# Designing a minibinder against a Shewanella Rap1a immunity protein

The target is a Rap1a immunity protein domain-containing protein from Shewanella.

Target sequence: MKSVYRSFALLALPLLLICNNAKAEVDMGTYLNLCRASQDVCKLMFFSTVDGIKWGVLTNENYRGETDIKTQQHFFCWDELSKKSQSALFDEFFNSLNVNDFSSGTGAQLPLAYAVTASLKAKYPSCKK

Starting binder sequence: SPYREKMKETIKKLIKTHIDKLKNADEIGLDESDIEDIQKQIAVLLALLKALNNGDPDFPDSF

This is the structural model for those sequences.
């Protein structure tokens, strides 16, 4: 058993990398495990995720005809969100997160990008009136 | 960028630590679920390292 696990793990590593690069988004379970292993990796992944969400939302607003930041308020309230540093958003995400809900089971399978988007939407809902 | 190089070194160390855990899986009592979790973490770490090595514009040079 011992030799089989070590040999299988060494042979499986390249295959796992190929499959994950082709198919998988980072889920919350894996993300939280990486956060426990390194705060630096945790922050890097969070900041990159927020940046991607911000650009995705802004691009969608632009295709909808909203090209001025003051009018791009349909999804997020940019007036409030733009005032926050990435570090402040990181702290808010983890302060609102019940870690146990996302460490195992169905919650752990939730994509990181989805969880971050939902957290930002709840905190900075539309302010377009 | 000094930040990129520090992050690469952190990631390389984490990969090595996780591979060492897999090599010693029976000794430290890892079950199949533990092994899968570690393999997923290695996959993410390798993808991050690849992006940093290539100077991928999706990763910031500083925060």
């Amino acid at each position: 058993m011992k030799s089989v696990y070590r040999s299988f793990a060494l042979l499986a590593l390249p295959l796992l990398l190929i499959c994950n690069n082709a198919k998988a988004e980072v889920d919350m379970g894996t993300y939280l495990n990486l956060c426990r292993a390194s705060q630096d990796v945790c922050k890097l992944m969070f900041f990159s995720t927020v940046d991607g969400i911000k650009w995705g939302v802004l691009t969608n607003e632009n295709y909808r005809g909203e090209t001025d930041i003051k009018t791009q308020q349909h999804f997020f309230c940019w007036d409030e969100l733009s005032k926050k540093s990435q570090s402040a958003l990181f702290d808010e995400f983890f302060n609102s997160l019940n870690v146990n809900d996302f460490s195992s089971g169905t919650g752990a399978q939730l994509p990181l990008a989805y969880a971050v988007t939902a957290s930002l939407k709840a905190k900075y809902p539309s302010c377009k009136k | 960028s000094p930040y990129r190089e520090k992050m690469k070194e952190t990631i390389k160390k984490l990969i090595k630590t996780h591979i060492d855990k897999l090599k010693n899986a029976d000794e430290i009592g890892l079950d199949e679920s533990d092994i899968e979790d570690i393999q997923k973490q290695i996959a993410v770490l390798l993808a991050l390292l690849k992006a940093l090595n290539n100077g991928d514009p999706d990763f910031p040079d500083s925060f």

Nothing here was measured, and every structure and effect on binding is a computed prediction.

## Leu52Ile + Pro57Ile

Does the Leu52Ile + Pro57Ile variant hold on to the target more tightly? Seemingly yes; the predicted grip improves. Neither Leu52, in the binder's second helix, nor Pro57, in the loop after it, had a lasting contact. Now Ile57 rests against target Leu44 and Ile52 grazes it, while binder Leu48 switches to it from target Met45. Burying that leucine among hydrophobic side chains plausibly helps, and this variant becomes the parent sequence.

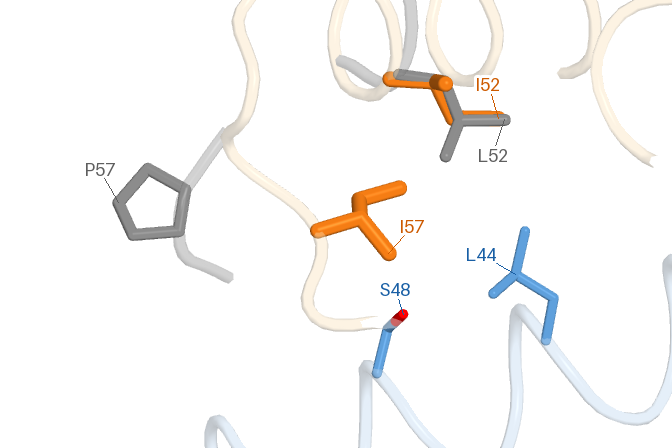
Leu52Ile and Pro57Ile near target Leu44 and Ser48, with old side chains in gray, new ones in orange and target residues in blue. Here and below, any dashes link polar atoms that lie close in one sampled model; the text counts only contacts that most of the models share.

## Leu45Pro + Leu46Met

What consequence does Leu45Pro + Leu46Met have for binding? Predicted binding becomes much weaker, with no reliable placement of the binder. In the parent's second helix, Leu45 lies against target Leu34 and Leu46 brushes target Ile18. Proline lacks the backbone hydrogen that a helix needs for hydrogen bonding, making it the likelier culprit, though Met46 may contribute. Both changes are dropped.

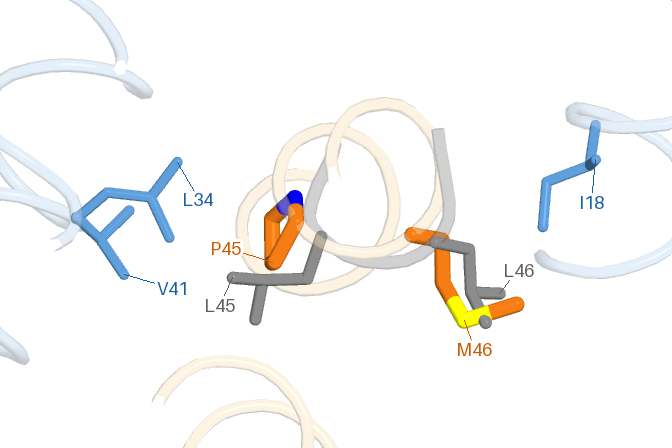
Leu45Pro and Leu46Met overlaid on the parent pose, near target Ile18, Leu34 and Val41.

## Met7His + Gln41Asn

If the binder carried Met7His + Gln41Asn, would its binding get stronger? No, it is predicted to weaken sharply, leaving the pose uncertain. The parent's Met7, in the first helix, meets target Asp40, Val41 and Leu44, while its Gln41, in the second, meets target Asn33 and Leu34. Histidine may be too polar for that largely greasy spot, and asparagine may be too short to reach its partners. The parent sequence stays.

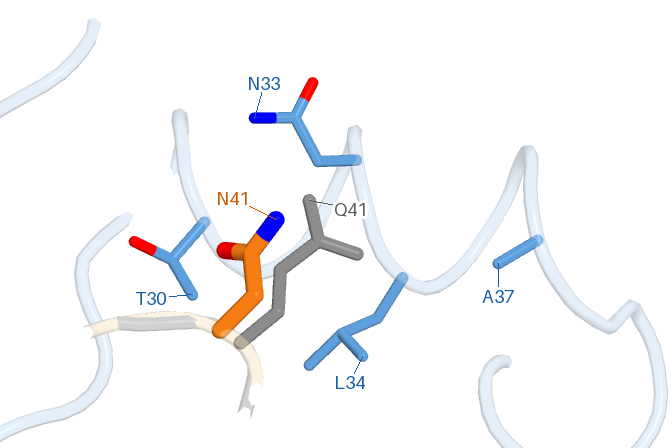
Gln41Asn overlaid on the parent pose, near target Thr30, Asn33, Leu34 and Ala37.

## Ile11Ala + Val44Met

True or false: Ile11Ala + Val44Met makes this a weaker binder. True, and by a wide predicted margin, with no dependable bound structure. Binder Val44 sits among target Val26, Leu34 and Met45, where a long methionine may not fit. Binder Ile11, in the first helix, only grazes target Val41, but trimming it to alanine could loosen the binder's own core. Neither change is kept.

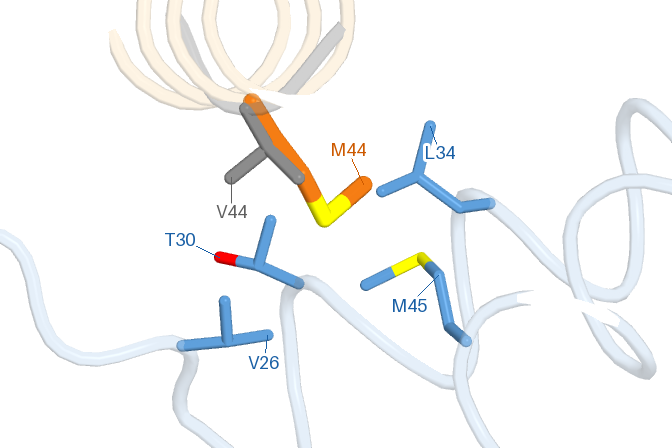
Val44Met overlaid on the parent pose, near target Val26, Thr30, Leu34 and Met45.

## Leu48Phe + Ile52Val

Does the Leu48Phe + Ile52Val variant grip the target more tightly? Seemingly not; its predicted grip loosens greatly and its position becomes unclear. Both residues face target Leu44 from the parent's second helix, Leu48 closely and Ile52 lightly. A rigid ring may crowd the first site while the shorter valine withdraws from the second. The parent sequence is retained.

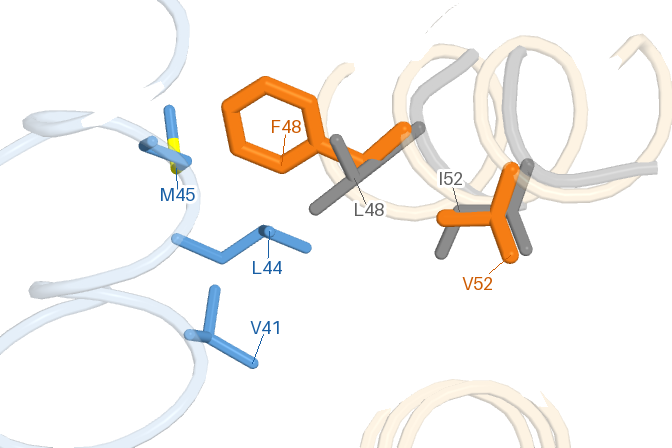
Leu48Phe and Ile52Val overlaid on the parent pose, near target Val41, Leu44 and Met45.

## Gln41Met + Phe63Leu

How does Gln41Met + Phe63Leu affect binding? Predicted binding becomes weaker, and the pose cannot be trusted. Methionine removes binder Gln41's polar amide from beside target Asn33 and Leu34. Leucine replaces the ring of Phe63, the binder's last residue, which lay across target Asp40, Lys43 and Leu44. This pairing cannot tell us which change matters, and it is set aside.

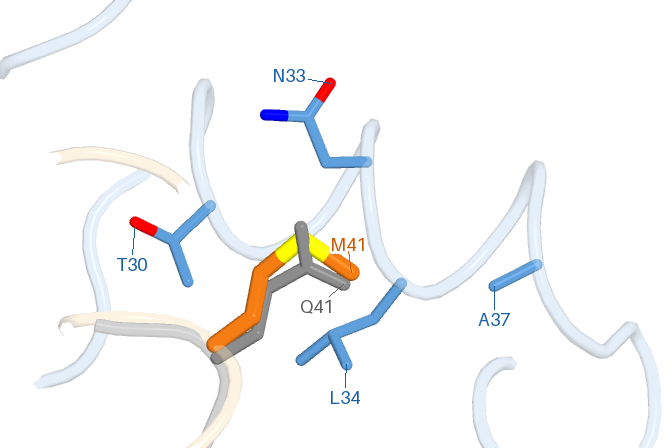
Gln41Met near target Thr30, Asn33, Leu34 and Ala37.

## Lys40Glu + Phe63Tyr

Would the binder bind more strongly with Lys40Glu + Phe63Tyr? No, binding is expected to weaken instead, and no convincing pose emerges. Binder Lys40, in the second helix, just reaches target Asp27 and Thr30, so glutamate would bring two negative charges together. Tyrosine adds a hydroxyl to the ring lying against target Asp40, Lys43 and Leu44, perhaps with no partner to satisfy it. Both changes are discarded.

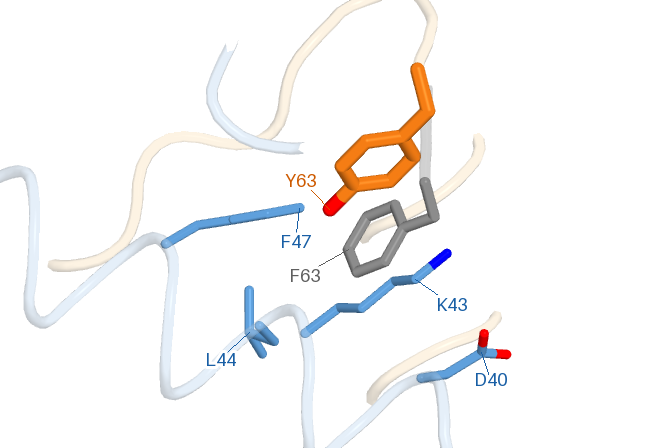
Phe63Tyr overlaid on the parent pose, near target Asp40, Lys43, Leu44 and Phe47.

## Leu14Arg + Asp26Arg + Leu45Ile + Ile57Val

True or false: Leu14Arg + Asp26Arg + Leu45Ile + Ile57Val weakens binding. True; the predicted loss is large, and the binder finds no clear seat. Leu14, in its first helix, lightly meets target Ala37, Ser38 and Val41, probably a poor place for a long, charged arginine. Binder Leu45 and Ile57 cover target Leu34 and Leu44, respectively, and reshaping them may spoil the fit. Binder Asp26 has no regular contact. The blame cannot be divided, and the parent sequence stands.

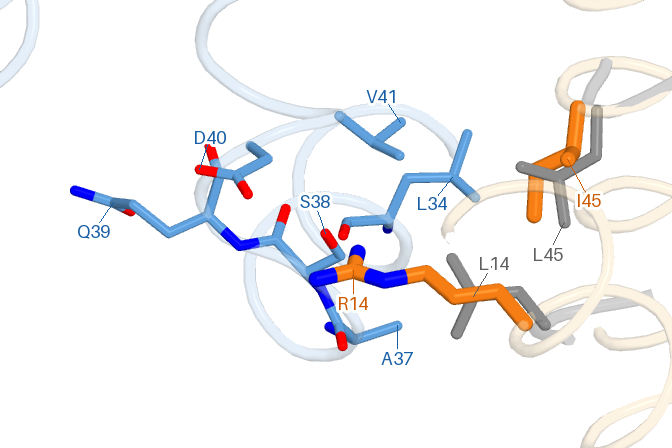
Leu14Arg and Leu45Ile overlaid on the parent pose, near target Leu34, Ala37, Ser38 and Val41.

## Tyr3Lys + Gln41Ile + Phe59Val + Phe63Leu

Does the Tyr3Lys + Gln41Ile + Phe59Val + Phe63Leu variant hold the target more tightly? Seemingly yes, with stronger binding predicted. Binder Ile41 keeps glutamine's partners, target Asn33 and Leu34, and Val59 in the loop stays against target Leu44. Binder Leu63 keeps target Lys43 and Leu44 while trading Asp40 for Phe47. Binder position 3 makes no lasting contact before or after, but the unchanged Lys40 now forms a salt bridge with target Asp27.

Compact hydrophobic side chains may fit these surfaces better, though no single change can take the credit. Leu63 is acceptable in this company, which casts some suspicion on Met41 in the earlier pairing. All four changes enter the parent sequence.

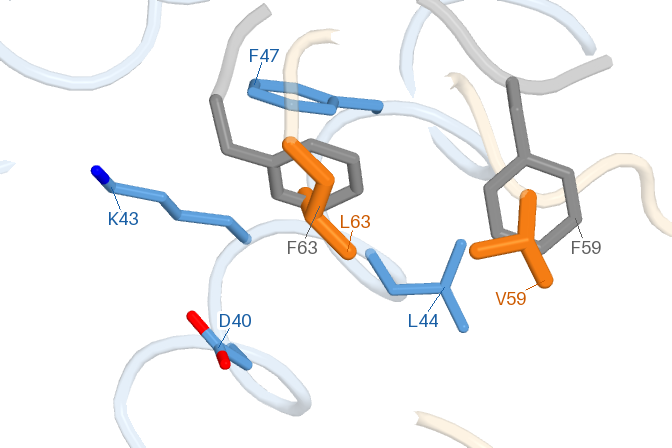
Phe59Val and Phe63Leu near target Asp40, Lys43, Leu44 and Phe47.

## Met7Ile + Ile42Val

What does Met7Ile + Ile42Val do to binding? Very little; predicted binding is essentially unchanged. Binder Ile7 meets target Asp40, Val41 and Leu44 just as methionine did, one hydrophobic side chain apparently standing in for another. In the second helix, Val42 adds only a glancing contact with target Leu17, where isoleucine had none. The parent sequence remains as it was.

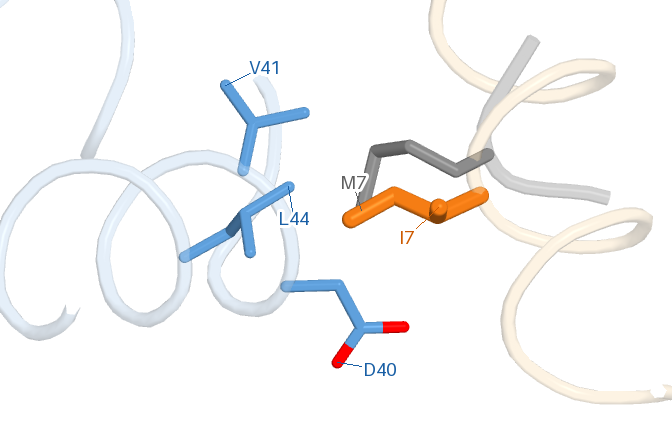
Met7Ile near target Asp40, Val41 and Leu44.

## Lys40Gln + Pro60His

If the binder carried Lys40Gln + Pro60His, would it bind more strongly? No, predicted binding falls steeply and the pose is left in doubt. Neutral glutamine cannot keep binder Lys40's salt bridge to target Asp27. Binder Pro60 skims target Leu44 and Phe47, and its ring may also brace the loop. Both replacements tried for Lys40 accompany losses, which suggests its charge matters, although neither came alone. The pair is dropped.

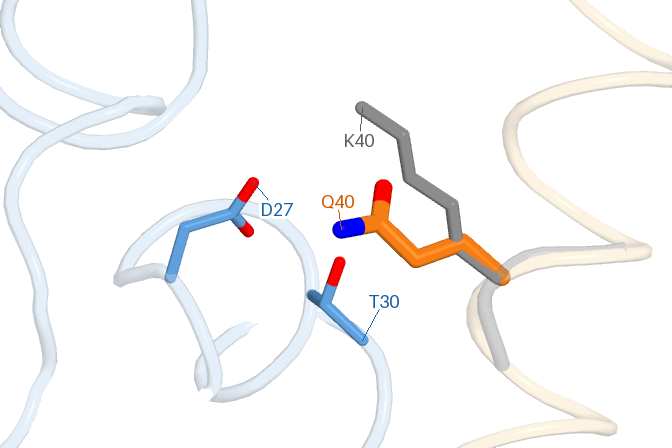
Lys40Gln overlaid on the parent pose, near target Asp27 and Thr30.

## Met7Ile + Lys23Glu

True or false: Met7Ile + Lys23Glu makes this a weaker binder. False; its predicted binding hardly shifts. Binder Ile7 again preserves the contacts with target Asp40, Val41 and Leu44. Position 23 in the binder's first helix has no lasting contact as either lysine or glutamate, which probably explains why reversing its charge matters so little. Neither change is carried forward.

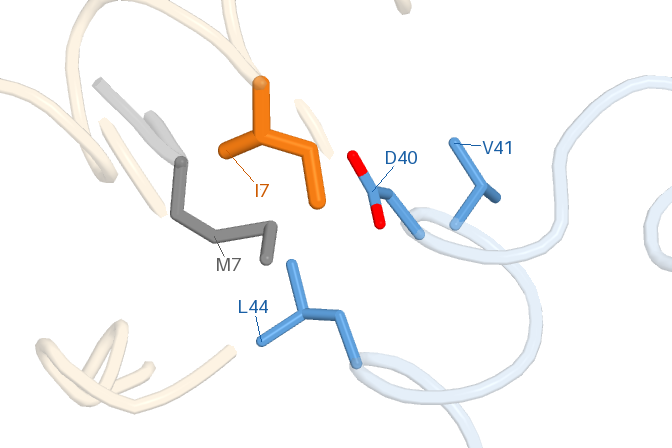
Met7Ile beside target Asp40, Val41 and Leu44.

## Pro60Met + Leu63Tyr

Does the Pro60Met + Leu63Tyr variant cling more tightly? Seemingly not; the predicted grip is far looser, with no trustworthy pose. Methionine makes the binder's loop more flexible where Pro60 skimmed target Leu44 and Phe47. Tyrosine puts a larger, partly polar group where binder Leu63 nestled against those residues and target Lys43. Losing Pro60 and introducing Tyr63 have each featured in an earlier setback, so either could be responsible. The parent sequence is kept.

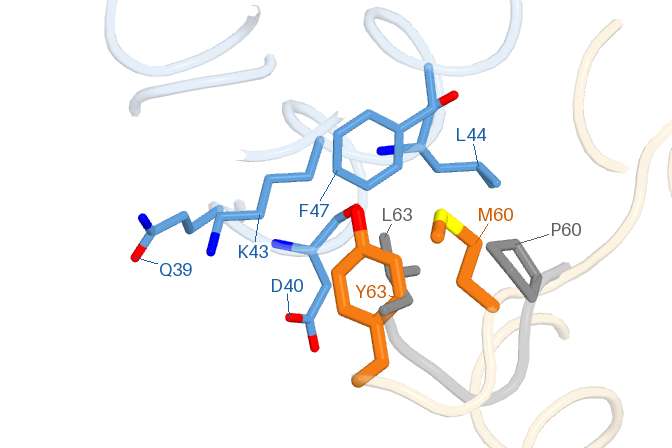
Pro60Met and Leu63Tyr near target Asp40, Lys43, Leu44 and Phe47.

## Asp34Glu + Val44Thr

What consequence does Asp34Glu + Val44Thr have for binding? Predicted binding becomes stronger. Binder Thr44 keeps valine's contacts with target Val26, Leu34 and Met45, but loses the one with Thr30. Threonine has nearly valine's shape, so this result and the methionine variant suggest that the site favors a small, branched residue. Binder position 34 stays clear of the target, though glutamate generally suits a helix better than aspartate. The contacts do not explain the gain, but both changes join the parent sequence.

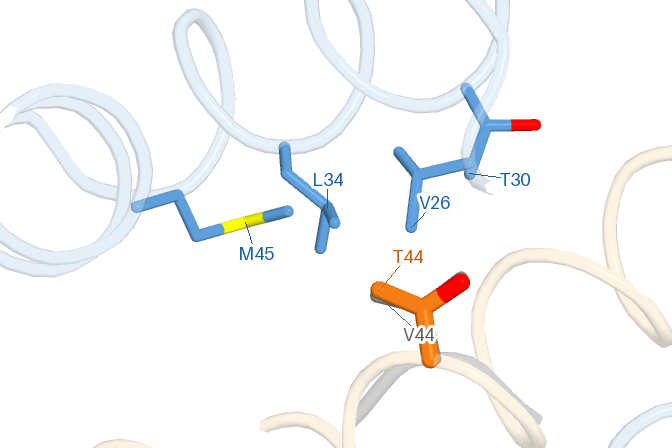
Val44Thr near target Val26, Thr30, Leu34 and Met45.

## Ala43Gln + Ile52Phe

Would Ala43Gln + Ile52Phe strengthen binding? No, it is predicted to weaken binding considerably, and the binder shifts on the target. In the second helix, Gln43 reaches target Lys23, where alanine had no lasting partner, and Ile42 picks up target Leu13. Binder Phe52 still meets target Leu44, as isoleucine did. However, binder Ile57 loses target Leu44 and Ser48, and binder Met7 loses target Val41. The bulkier residues may lever the binder off its main patch, a loss that new contacts elsewhere do not repay. Both are left out.

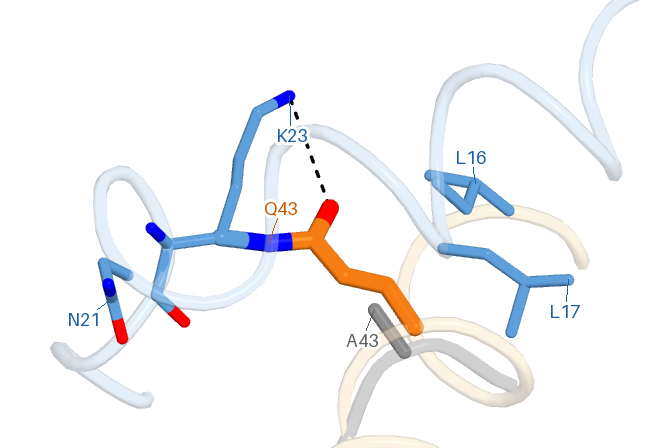
Ala43Gln near target Leu16, Leu17, Asn21 and Lys23.

## Met7Val + Leu46Lys

True or false: Met7Val + Leu46Lys weakens the binder's hold. False; the hold is predicted to strengthen. Binder Val7 keeps target Asp40 but gives up Val41 and Leu44, and binder position 46 has no regular contact as either leucine or lysine. The new contacts appear elsewhere: binder Lys3 forms a salt bridge with target Asp40, Leu63 also reaches Asp40, and Leu14 settles against target Ala37. A shorter residue at position 7 may let the first helix draw closer, though Lys46 could also contribute. This variant becomes the parent sequence.

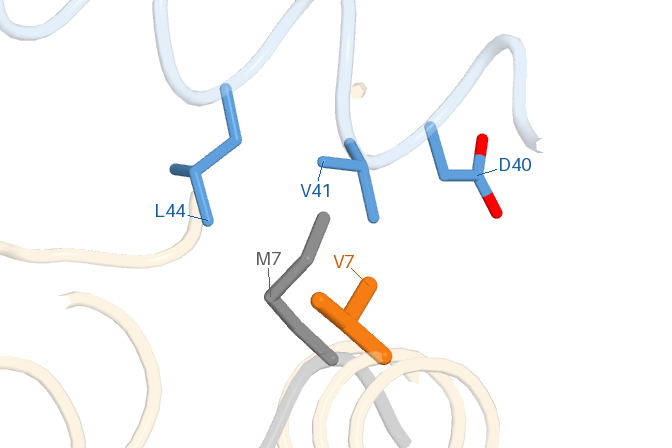
Met7Val near target Asp40, Val41 and Leu44.

## Thr10Ser + Val59Trp

Does the Thr10Ser + Val59Trp variant hold on more tightly? Seemingly not; predicted binding is much weaker and the placement unreliable. Binder Thr10, in the first helix, only brushes target Ser38, while binder Val59 is part of the cluster around target Leu44. Tryptophan may be too large there, even though earlier parents accommodated phenylalanine, and an effect of serine cannot be excluded. Neither change is adopted.

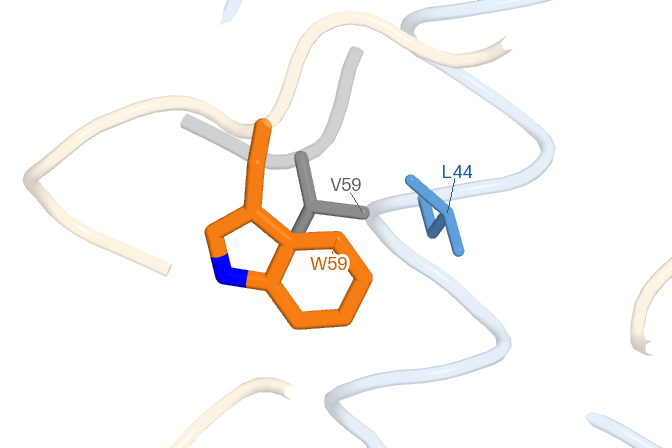
Val59Trp near target Leu44.

## The resulting design

The best design is the parent sequence formed by Met7Val + Leu46Lys: SPKREKVKETIKKLIKTHIDKLKNADEIGLDESEIEDIQKIIATLKALLKAINNGDIDVPDSL

It is predicted to bind far better than the starting binder, with a confidently modelled interface. It carries Tyr3Lys + Met7Val + Asp34Glu + Gln41Ile + Val44Thr + Leu46Lys + Leu52Ile + Pro57Ile + Phe59Val + Phe63Leu.

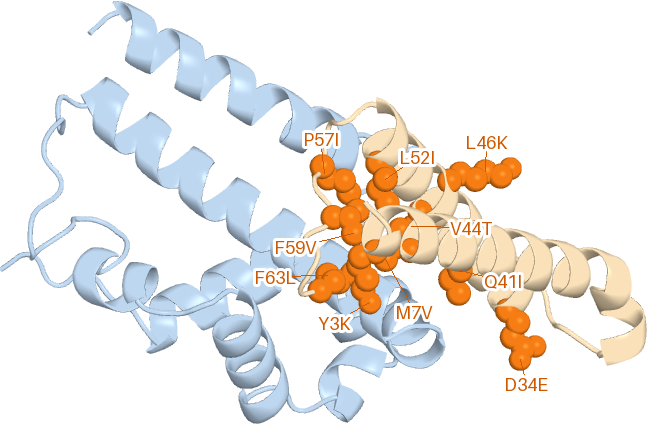
The whole final complex, with the target in pale blue, the binder in pale orange and side chains that differ from the start as orange spheres.

## What this target wants from a binder

The predictions favor surrounding target Leu44 with moderately sized hydrophobic side chains: binder Leu48, Ile52, Ile57, Val59 and Leu63, the last also reaching target Phe47. Nearby, the patch formed by target Asn33, Leu34 and Met45 suits binder Ile41, Leu45 and a small, branched residue such as threonine at position 44. From the first helix, binder Leu14 covers target Ala37 and a compact Val7 meets target Asp40.

At the edges, the predictions favor positive charges facing the target's aspartates, with binder Lys3 paired to Asp40 and binder Lys40 to Asp27.

They disfavor variants with proline within the binder's second helix, phenylalanine at 48 or 52, tryptophan at 59, tyrosine at 63, methionine at 44, histidine at 7 or arginine at 14, and those that replace Lys40 or Pro60. Because every change came with others, these preferences are inferred from combinations and are less certain for any single residue.